The target was plasmid stabilization protein, from bacteria.

Target sequence: MKIEIRSSLLKDIKKIQKAQKLRLEEVYLSLKECEEIAQIPNIKKLKGFENFYRIRIGDYRLGLAIEDDMVILLHFLHRKDIYKFFP

Starting binder, 67 residues: MEKEFIDKLYNLSQEIGKRITDEKARAKFTYALFKMGLKMSVSETKKEFLEVYNEARKIYEKIVENQ

This is the structural model for those sequences.
């Protein structure tokens, strides 16, 4: 799928541990190669929102939106923090 | 300090990326910035960061060439 990265994500990834950065990179490549978002492991649609999803990566969450065939990466934060900023 | 310089460079690169209007070119540049962010652990050296930064700069230069 096509991927767009927002500046909010670019700021988030400066502050994470190296191990989480590597796992995020693996998920990024999986998103790029997938034909449908449902193929991604550990993904859930957010209740009450039409186009917002999150992917569980250990204790972290990757917050994203889907518009047409575009995946928009918005946040990558610890599960206790992400819902303060996302969606 | 080395970390302050790296942060400045990363932030400037983000502002440059926002101004790229071609969707395909912006995606390539933004992926280079994503790789830069992944390399910005506290243990990374300035040299390793500059290698990734130079990759992103080459992408930007090709975008300007293709106008």
């Amino acid at each position: 799928m096509k991927i767009e990265i927002r500046s909010s994500l670019l700021k988030d990834i400066k502050k994470i541990q190296k191990a989480q950065k590597l796992r995020l990179e693996e998920v990024y490549l999986s998103l790029k190669e997938c034909e449908e978002i449902a193929q991604i492991p550990n993904i859930k649609k957010l209740k009450g929102f039409e186009n917002f999803y999150r992917i569980r990566i250990g204790d972290y969450r990757l917050g994203l939106a889907i518009e047409d065939d575009m995946v928009i990466l918005l946040h990558f934060l610890h599960r206790k923090d992400i819902y303060k900023f996302f969606p | 300090m080395e970390k302050e310089f790296i942060d400045k460079l990363y932030n400037l690169s983000q502002e440059i990326g926002k101004r790229i209007t071609d969707e395909k070119a912006r995606a390539k540049f933004t992926y280079a910035l994503f790789k830069m962010g992944l390399k910005m652990s506290v243990s990374e050296t300035k040299k390793e960061f500059l290698e990734v930064y130079n990759e992103a700069r080459k992408i930007y230069e090709k975008i300007v060439e293709n106008q």

Each verdict on binding below was drawn from how the interface looked in a predicted structure, so structures and outcomes alike were computed, not measured.

## Trial 1: positions 11, 31 and 41

Three mutations were made to the starting design: glutamine in place of Asn11, arginine in place of Tyr31 and valine in place of Ser41. Predicted affinity was lower, and the starting design remained the working design. Of the three original residues, only Tyr31, on the binder's second helix, had a steady contact, lying against the target's Tyr28. The variant's pose was too uncertain to show what Arg31 did instead. Losing an aromatic contact may have contributed, but the mutations were not separated.

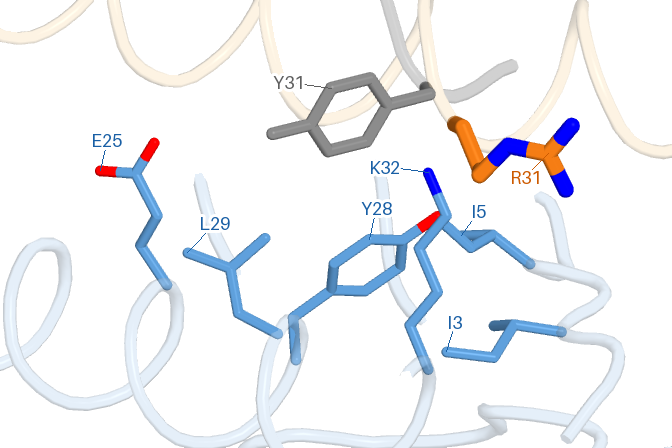
Arginine in place of the binder's Tyr31, near the target's Glu25, Tyr28 and Leu29; the old side chain is gray, the new one orange and the target's residues blue. Only one of the repeated predictions is pictured each time, with dashes for its possible hydrogen bonds; the description keeps to bonds found in a majority of the models.

## Trial 2: position 3

The single mutation was tyrosine in place of Lys3, on the binder's first helix. Predicted affinity was higher, and the variant became the working design. Lys3 had made no steady contact with the target, whereas Tyr3 lay against the target's Lys11. A likely reason is charge: lysine facing lysine is repulsive, while an aromatic ring can rest against a lysine side chain.

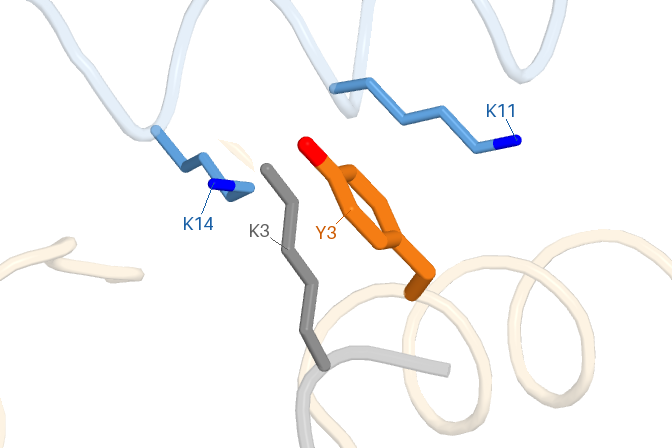
Tyrosine in place of the binder's Lys3, beside the target's Lys11 and Lys14.

## Trial 3: positions 23, 34, 39 and 42

Four mutations on the second helix were combined: valine in place of Glu23, tyrosine in place of Phe34, valine in place of Lys39 and glutamine in place of Val42. Predicted affinity was far lower, and the working design stood. Before the change, Glu23 formed a salt bridge with the target's Lys2, Phe34 sat among the target's Ile13, Leu24, Glu25 and Tyr28, and Val42 touched the target's Lys15. Lys39 had no steady partner. The new contacts could not be read reliably. Valine cannot replace glutamate's charge, which may be part of the loss.

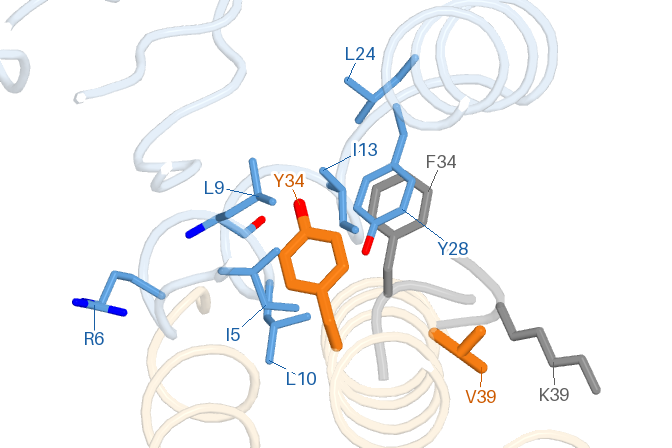
Tyrosine in place of the binder's Phe34 and valine in place of its Lys39, near the target's Ile13, Leu24 and Tyr28.

## Trial 4: positions 31, 35 and 42

This variant carried phenylalanine in place of Tyr31, alanine in place of Lys35 and aspartate in place of Val42, all on the second helix. Predicted affinity was far lower, and the variant was dropped. Tyr31 had hydrogen-bonded to the target's Glu25 while resting on Tyr28 and Leu29, and Lys35 had formed a salt bridge with the same Glu25. Val42 had lain against the target's Lys15. No dependable pose emerged for the replacements. Phenylalanine and alanine both lack a polar group to offer Glu25, a plausible cause, though the share of each mutation is unknown.

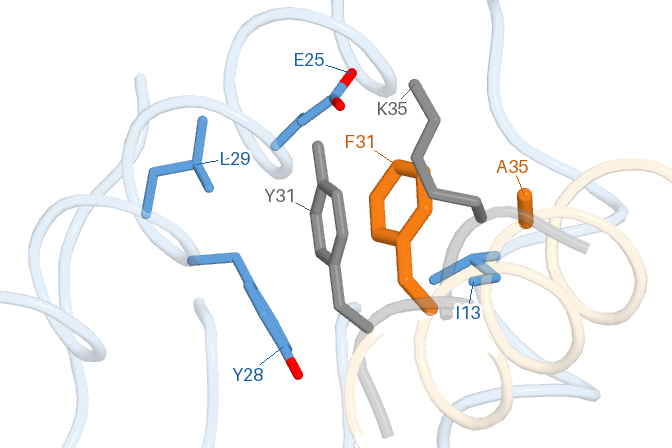
Phenylalanine in place of the binder's Tyr31 and alanine in place of its Lys35, around the target's Glu25, Tyr28 and Leu29.

## Trial 5: position 34

Tryptophan in place of Phe34 was tested alone. Predicted affinity was far lower, so Phe34 stayed in the working design. This residue, on the second helix, was surrounded by the target's Ile13, Leu24, Glu25 and Tyr28. Tryptophan is also aromatic but larger, and the site may not have room for it. The variant's own contacts were too uncertain to confirm this.

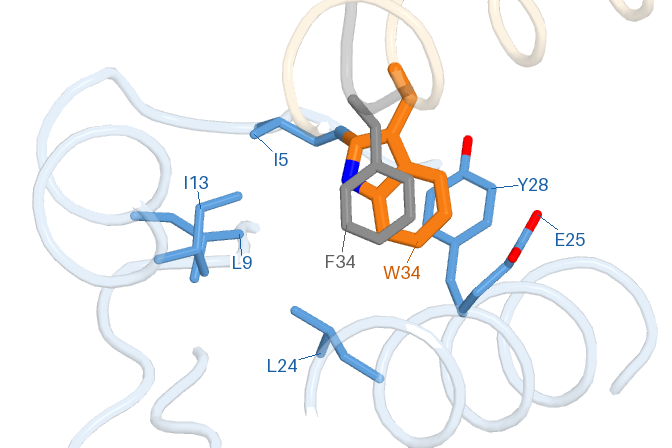
Tryptophan in place of the binder's Phe34, among the target's Ile13, Leu24, Glu25 and Tyr28.

## Trial 6: positions 2, 33, 34 and 38

The mutations were glutamine in place of Glu2, phenylalanine in place of Leu33, tyrosine in place of Phe34 and methionine in place of Leu38. Predicted affinity was far lower, and the working design was unchanged. Glu2, on the first helix, had paired with the target's Lys14. On the second helix, Leu33 had met the target's Ile5 and Leu10, Phe34 had held its hydrophobic site, and Leu38 had touched Ile13, Lys21 and Glu25. The model gave no trustworthy view of the new side chains. Glutamine's lack of charge may have cost the pairing with Lys14, but four changes at once hide the main cause.

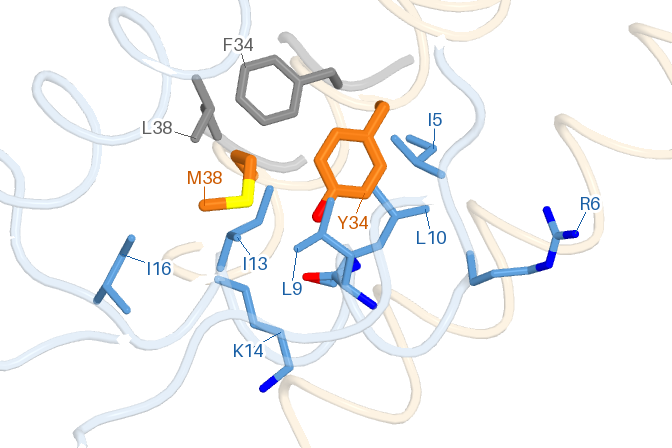
Tyrosine in place of the binder's Phe34 and methionine in place of its Leu38, near the target's Ile5, Leu10 and Ile13.

## Trial 7: positions 3, 26 and 38

Asparagine in place of Tyr3, valine in place of Arg26 and isoleucine in place of Leu38 were introduced together. Predicted affinity was far lower, and none was carried forward. Tyr3 had covered the target's Lys11, Arg26 had formed a salt bridge with the target's Glu4, and Leu38 had sat against Ile13, Lys21 and Glu25. The replacements could not be placed with confidence. One possible factor is that uncharged valine cannot pair with Glu4.

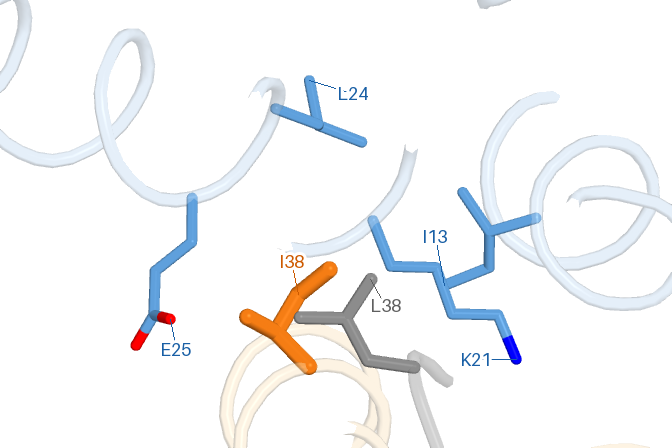
Isoleucine in place of the binder's Leu38, near the target's Ile13, Lys21 and Glu25.

## Trial 8: position 29

Leucine in place of Phe29, on the second helix, was the only mutation. Predicted affinity was higher, and Leu29 entered the working design. Neither residue had a steady contact with the target. Elsewhere the changes were mixed: the binder's Ile6 met the target's Ser7 and Thr30 met Ile5, but salt bridges from Asp7 to Lys11 and from Glu23 to Lys2 disappeared. These contacts do not explain the gain.

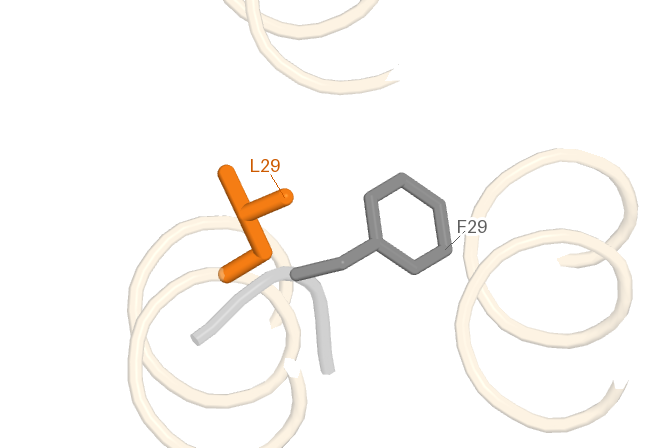
Leucine in place of the binder's Phe29, with no target residue close enough to be drawn.

## Trial 9: positions 33, 42, 43 and 46

Four mutations were combined: phenylalanine in place of Leu33, glutamate in place of Val42, alanine in place of Ser43 and glutamate in place of Lys46. Predicted affinity was higher, and all four were kept. Leu33 had lost its steady contact in the preceding design; Phe33 rested on the target's Ile5 and Leu10. Glu42 came loosely near the target's Lys14, Lys18 and Lys21, and the backbone of Ala43, in a loop, hydrogen-bonded to Lys14. Residue 46 touched nothing before or after. Negative charge near three lysines may have helped, but no single mutation can be credited.

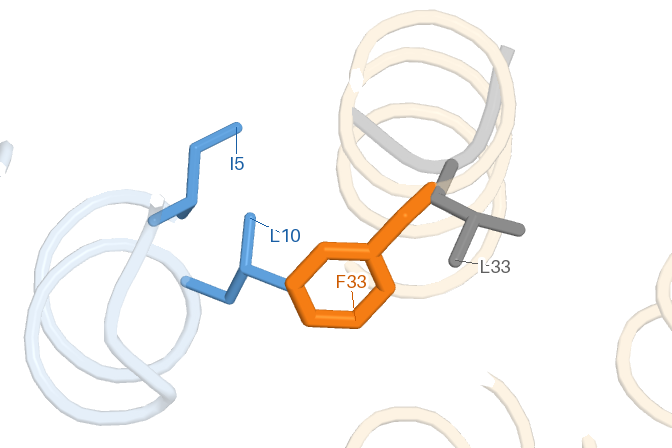
Phenylalanine in place of the binder's Leu33, against the target's Ile5 and Leu10.

## Trial 10: positions 3, 7, 41 and 43

This variant had phenylalanine in place of Tyr3, glutamate in place of Asp7, and glycine in place of both Ser41 and Ala43. Predicted affinity was far lower, and the working design was retained. Tyr3 had lain on the target's Lys11 and Asp7 had paired with it; neither Phe3 nor Glu7 kept a steady contact. Ser41 had touched Ile13 and hydrogen-bonded to Lys14 and Lys21, but Gly41 only grazed Lys14. Gly43 lost the backbone bond to Lys14. Glycine has no side chain with which to replace serine's contacts, which probably mattered at position 41.

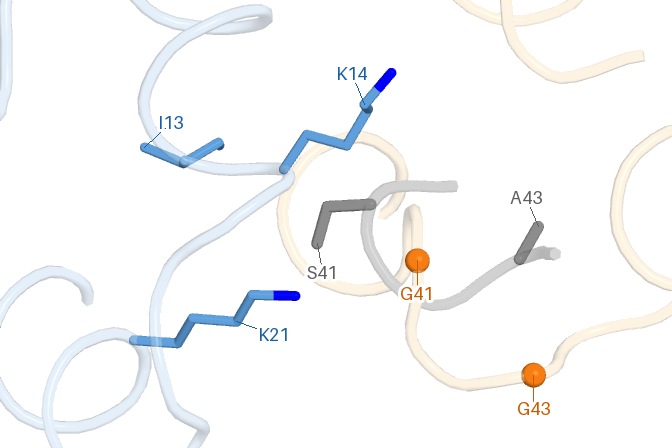
Glycine in place of the binder's Ser41 and Ala43, near the target's Ile13, Lys14 and Lys21.

## Trial 11: positions 6, 23 and 34

The mutations were tyrosine in place of Ile6, leucine in place of Glu23 and tyrosine in place of Phe34. Predicted affinity was far lower, and the variant was set aside. Ile6, on the first helix, had rested on the target's Leu10 and Lys11; Glu23 had only a loose contact with Lys2; Phe34 had filled the site formed by Ile5, Leu24, Glu25 and Tyr28. The altered interface was not resolved reliably. Tyrosine's added polar group may suit the largely hydrophobic site of Phe34 poorly, though this trial does not isolate it.

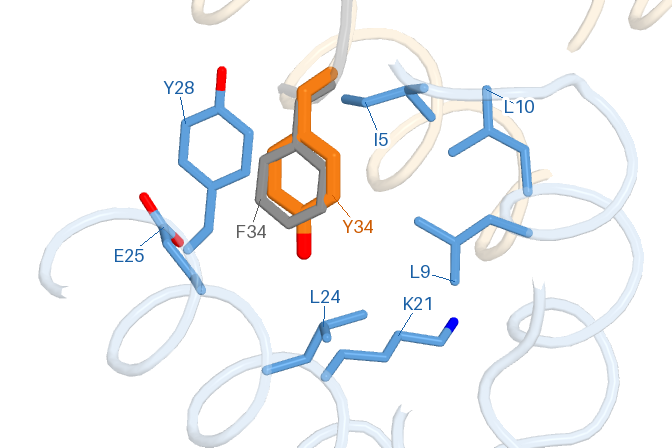
Tyrosine in place of the binder's Phe34, near the target's Ile5, Leu24, Glu25 and Tyr28.

## Trial 12: positions 7, 30, 38 and 42

Tyrosine in place of Asp7, tryptophan in place of Thr30, valine in place of Leu38 and serine in place of Glu42 were tried together. Predicted affinity was far lower, and the working design held. Asp7 had paired with the target's Lys11, Thr30 had touched Ile3 and Ile5, Leu38 had met Ile13 and Lys21, and Glu42 had sat loosely near three lysines. The replacements' positions were unreliable. Two of the mutations removed negative charge facing lysines, a possible reason for the loss.

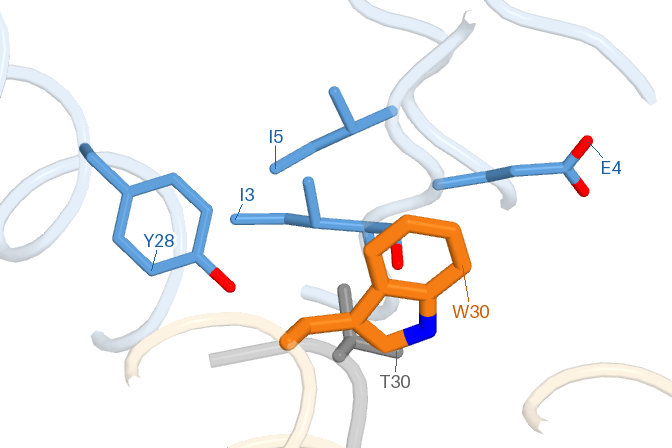
Tryptophan in place of the binder's Thr30, near the target's Ile3, Ile5 and Tyr28.

## Trial 13: position 38

Alanine in place of Leu38 was tested by itself. Predicted affinity was lower, and Leu38 remained. The leucine had rested on the target's Ile13 and Lys21. With alanine the whole pose shifted, leaving residue 38 loosely near Ile5, Arg6, Ser7 and Leu10, while contacts from the binder's Tyr31, Lys35 and Ser41 were also lost. Alanine's smaller side chain probably offers too little hydrophobic surface to hold the helix in place.

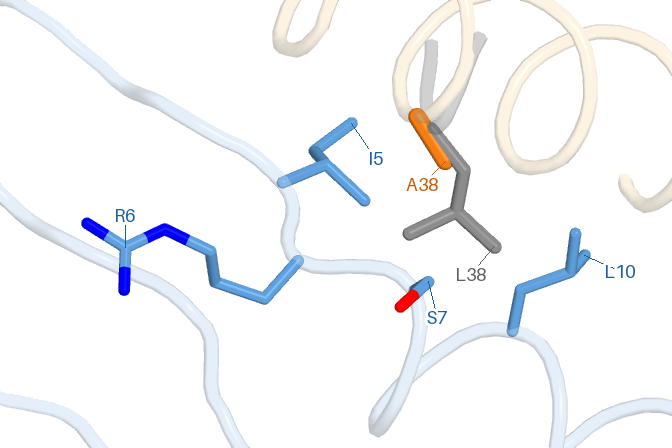
Alanine in place of the binder's Leu38, near the target's Ile5, Arg6, Ser7 and Leu10.

## Trial 14: positions 30, 33 and 60

Asparagine replaced Thr30, leucine replaced Phe33 and phenylalanine replaced Tyr60. Predicted affinity was higher, and the variant became the working design. Thr30 had rested on the target's Ile3 and Ile5; the side chain of Asn30 instead hydrogen-bonded to the backbone of Ile3. Leu33 kept the contacts Phe33 had made with Ile5 and Leu10, while residue 60, on the third helix, never touched the target. The new polar contact at position 30 may have helped, but the three mutations were not tested apart.

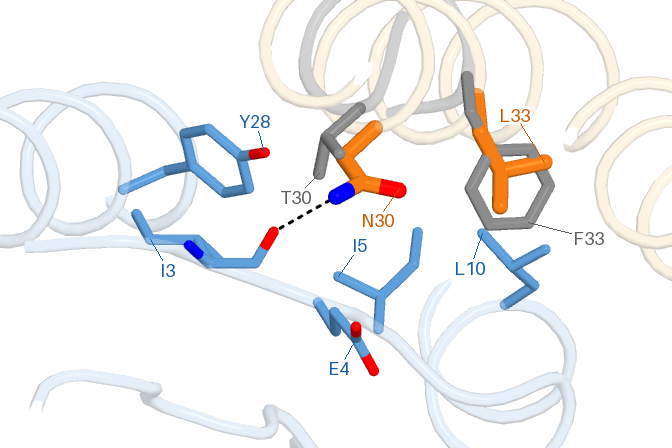
Asparagine in place of the binder's Thr30 and leucine in place of its Phe33, near the target's Ile3, Ile5 and Leu10.

## Trial 15: position 37

Phenylalanine in place of Gly37, on the second helix, was a lone mutation. Predicted affinity was far lower, and the glycine was kept. Gly37 had been only lightly in contact with the target's Leu10 and Ile13. Phe37 gained firmer contact with Ile5 and Leu10, yet Ile6, Leu33 and Leu38 of the binder each lost a contact. The large ring probably crowded its neighbors.

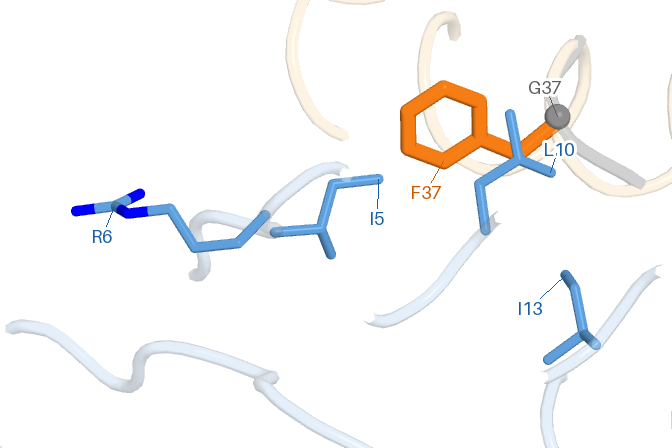
Phenylalanine in place of the binder's Gly37, near the target's Ile5, Leu10 and Ile13.

## Trial 16: positions 10, 31 and 37

Serine in place of Tyr10, arginine in place of Tyr31 and methionine in place of Gly37 were combined. Predicted affinity was far lower, and the working design did not change. Tyr10, on the first helix, had covered the target's Arg6, Ser7 and Leu10; Ser10 reached none of them. Arg31 formed salt bridges with the target's Glu25 and Glu26 but lost Tyr31's contact with Tyr28. Met37 stayed only loosely in contact. The pose shifted, and first-helix contacts with Lys11 and Lys14 fell away. Serine is probably too small to do the work of Tyr10.

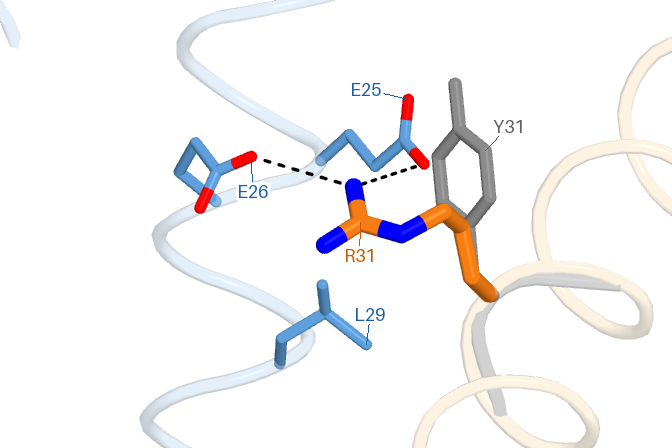
Arginine in place of the binder's Tyr31, near the target's Glu25, Glu26 and Leu29.

## Trial 17: position 37

Threonine in place of Gly37 was the sole mutation. Predicted affinity was far lower, and Gly37 stayed. Thr37 made closer contact with the target's Leu10 and Ile13 than glycine had, but Ile6 lost its contact with Lys11 and Leu33 its contact with Ile5. Even a modest side chain may take up space that the neighboring residues need.

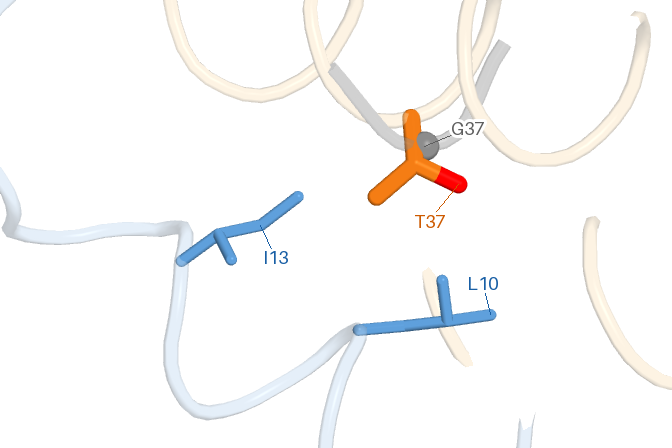
Threonine in place of the binder's Gly37, against the target's Leu10 and Ile13.

## Trial 18: positions 7, 34, 38 and 42

The mutations were serine in place of Asp7, tyrosine in place of Phe34, valine in place of Leu38 and proline in place of Glu42. Predicted affinity was far lower, and the working design was kept. Asp7 had paired with the target's Lys11, Phe34 had filled its site beside Leu24 and Tyr28, Leu38 had touched Ile13, Lys21 and Glu25, and Glu42 had hovered near Lys18 and Lys21. No reliable contacts could be assigned to the replacements. Uncharged serine cannot restore the pairing with Lys11, which may be one cause among several.

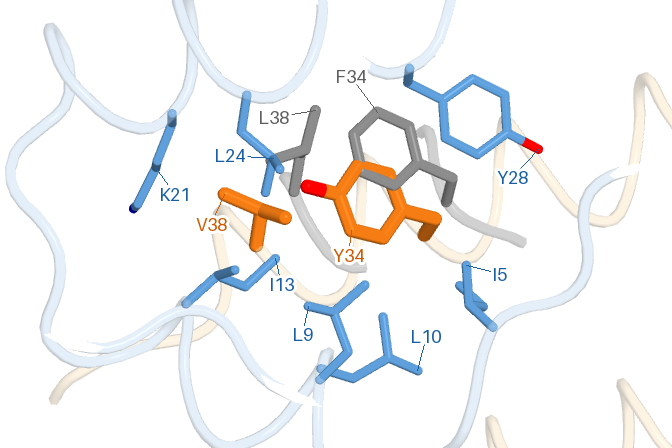
Tyrosine in place of the binder's Phe34 and valine in place of its Leu38, near the target's Ile13, Lys21, Leu24 and Tyr28.

## The best design

The design from trial 14 finished as the overall best, with predicted affinity far higher than that of the starting design.

Final binder: MEYEFIDKLYNLSQEIGKRITDEKARAKLNYALFKMGLKMSEAETEKEFLEVYNEARKIFEKIVENQ

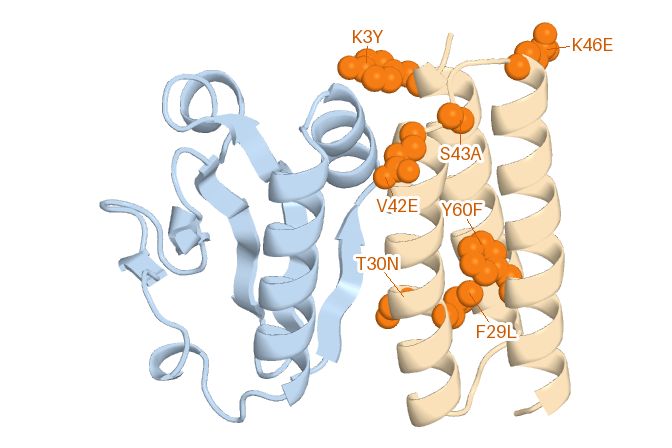
The whole final complex, with the target pale blue, the binder pale orange and the side chains that differ from the start shown as orange spheres.

## What this target wants from a binder

The predictions favor a second helix with a hydrophobic core. Phe34 sits among the target's Ile5, Leu24, Glu25 and Tyr28; tryptophan failed there alone, and tyrosine failed in every combination that included it. Leu38 should stay a leucine: alanine alone was worse, while methionine, isoleucine and valine appeared only in losing combinations. Position 33 needs a hydrophobic side chain, but whether leucine or phenylalanine is better remains open. Gly37 is best left bare, since phenylalanine and threonine each failed alone despite touching the target more.

Around this core, charge and polarity should match the target. Its Lys11 and Lys14 favor Glu2 and Asp7, and its Glu25 favors Tyr31 and Lys35, although the mutations at these positions were always tested in company. Tyr3 has the clearest support of the first-helix contacts, having improved the prediction alone. Asn30, Ser41 and Tyr10 also look worth keeping, with less certainty. What to avoid is extra bulk at position 37, a changed aromatic at position 34, and the loss of negative charge facing the lysines.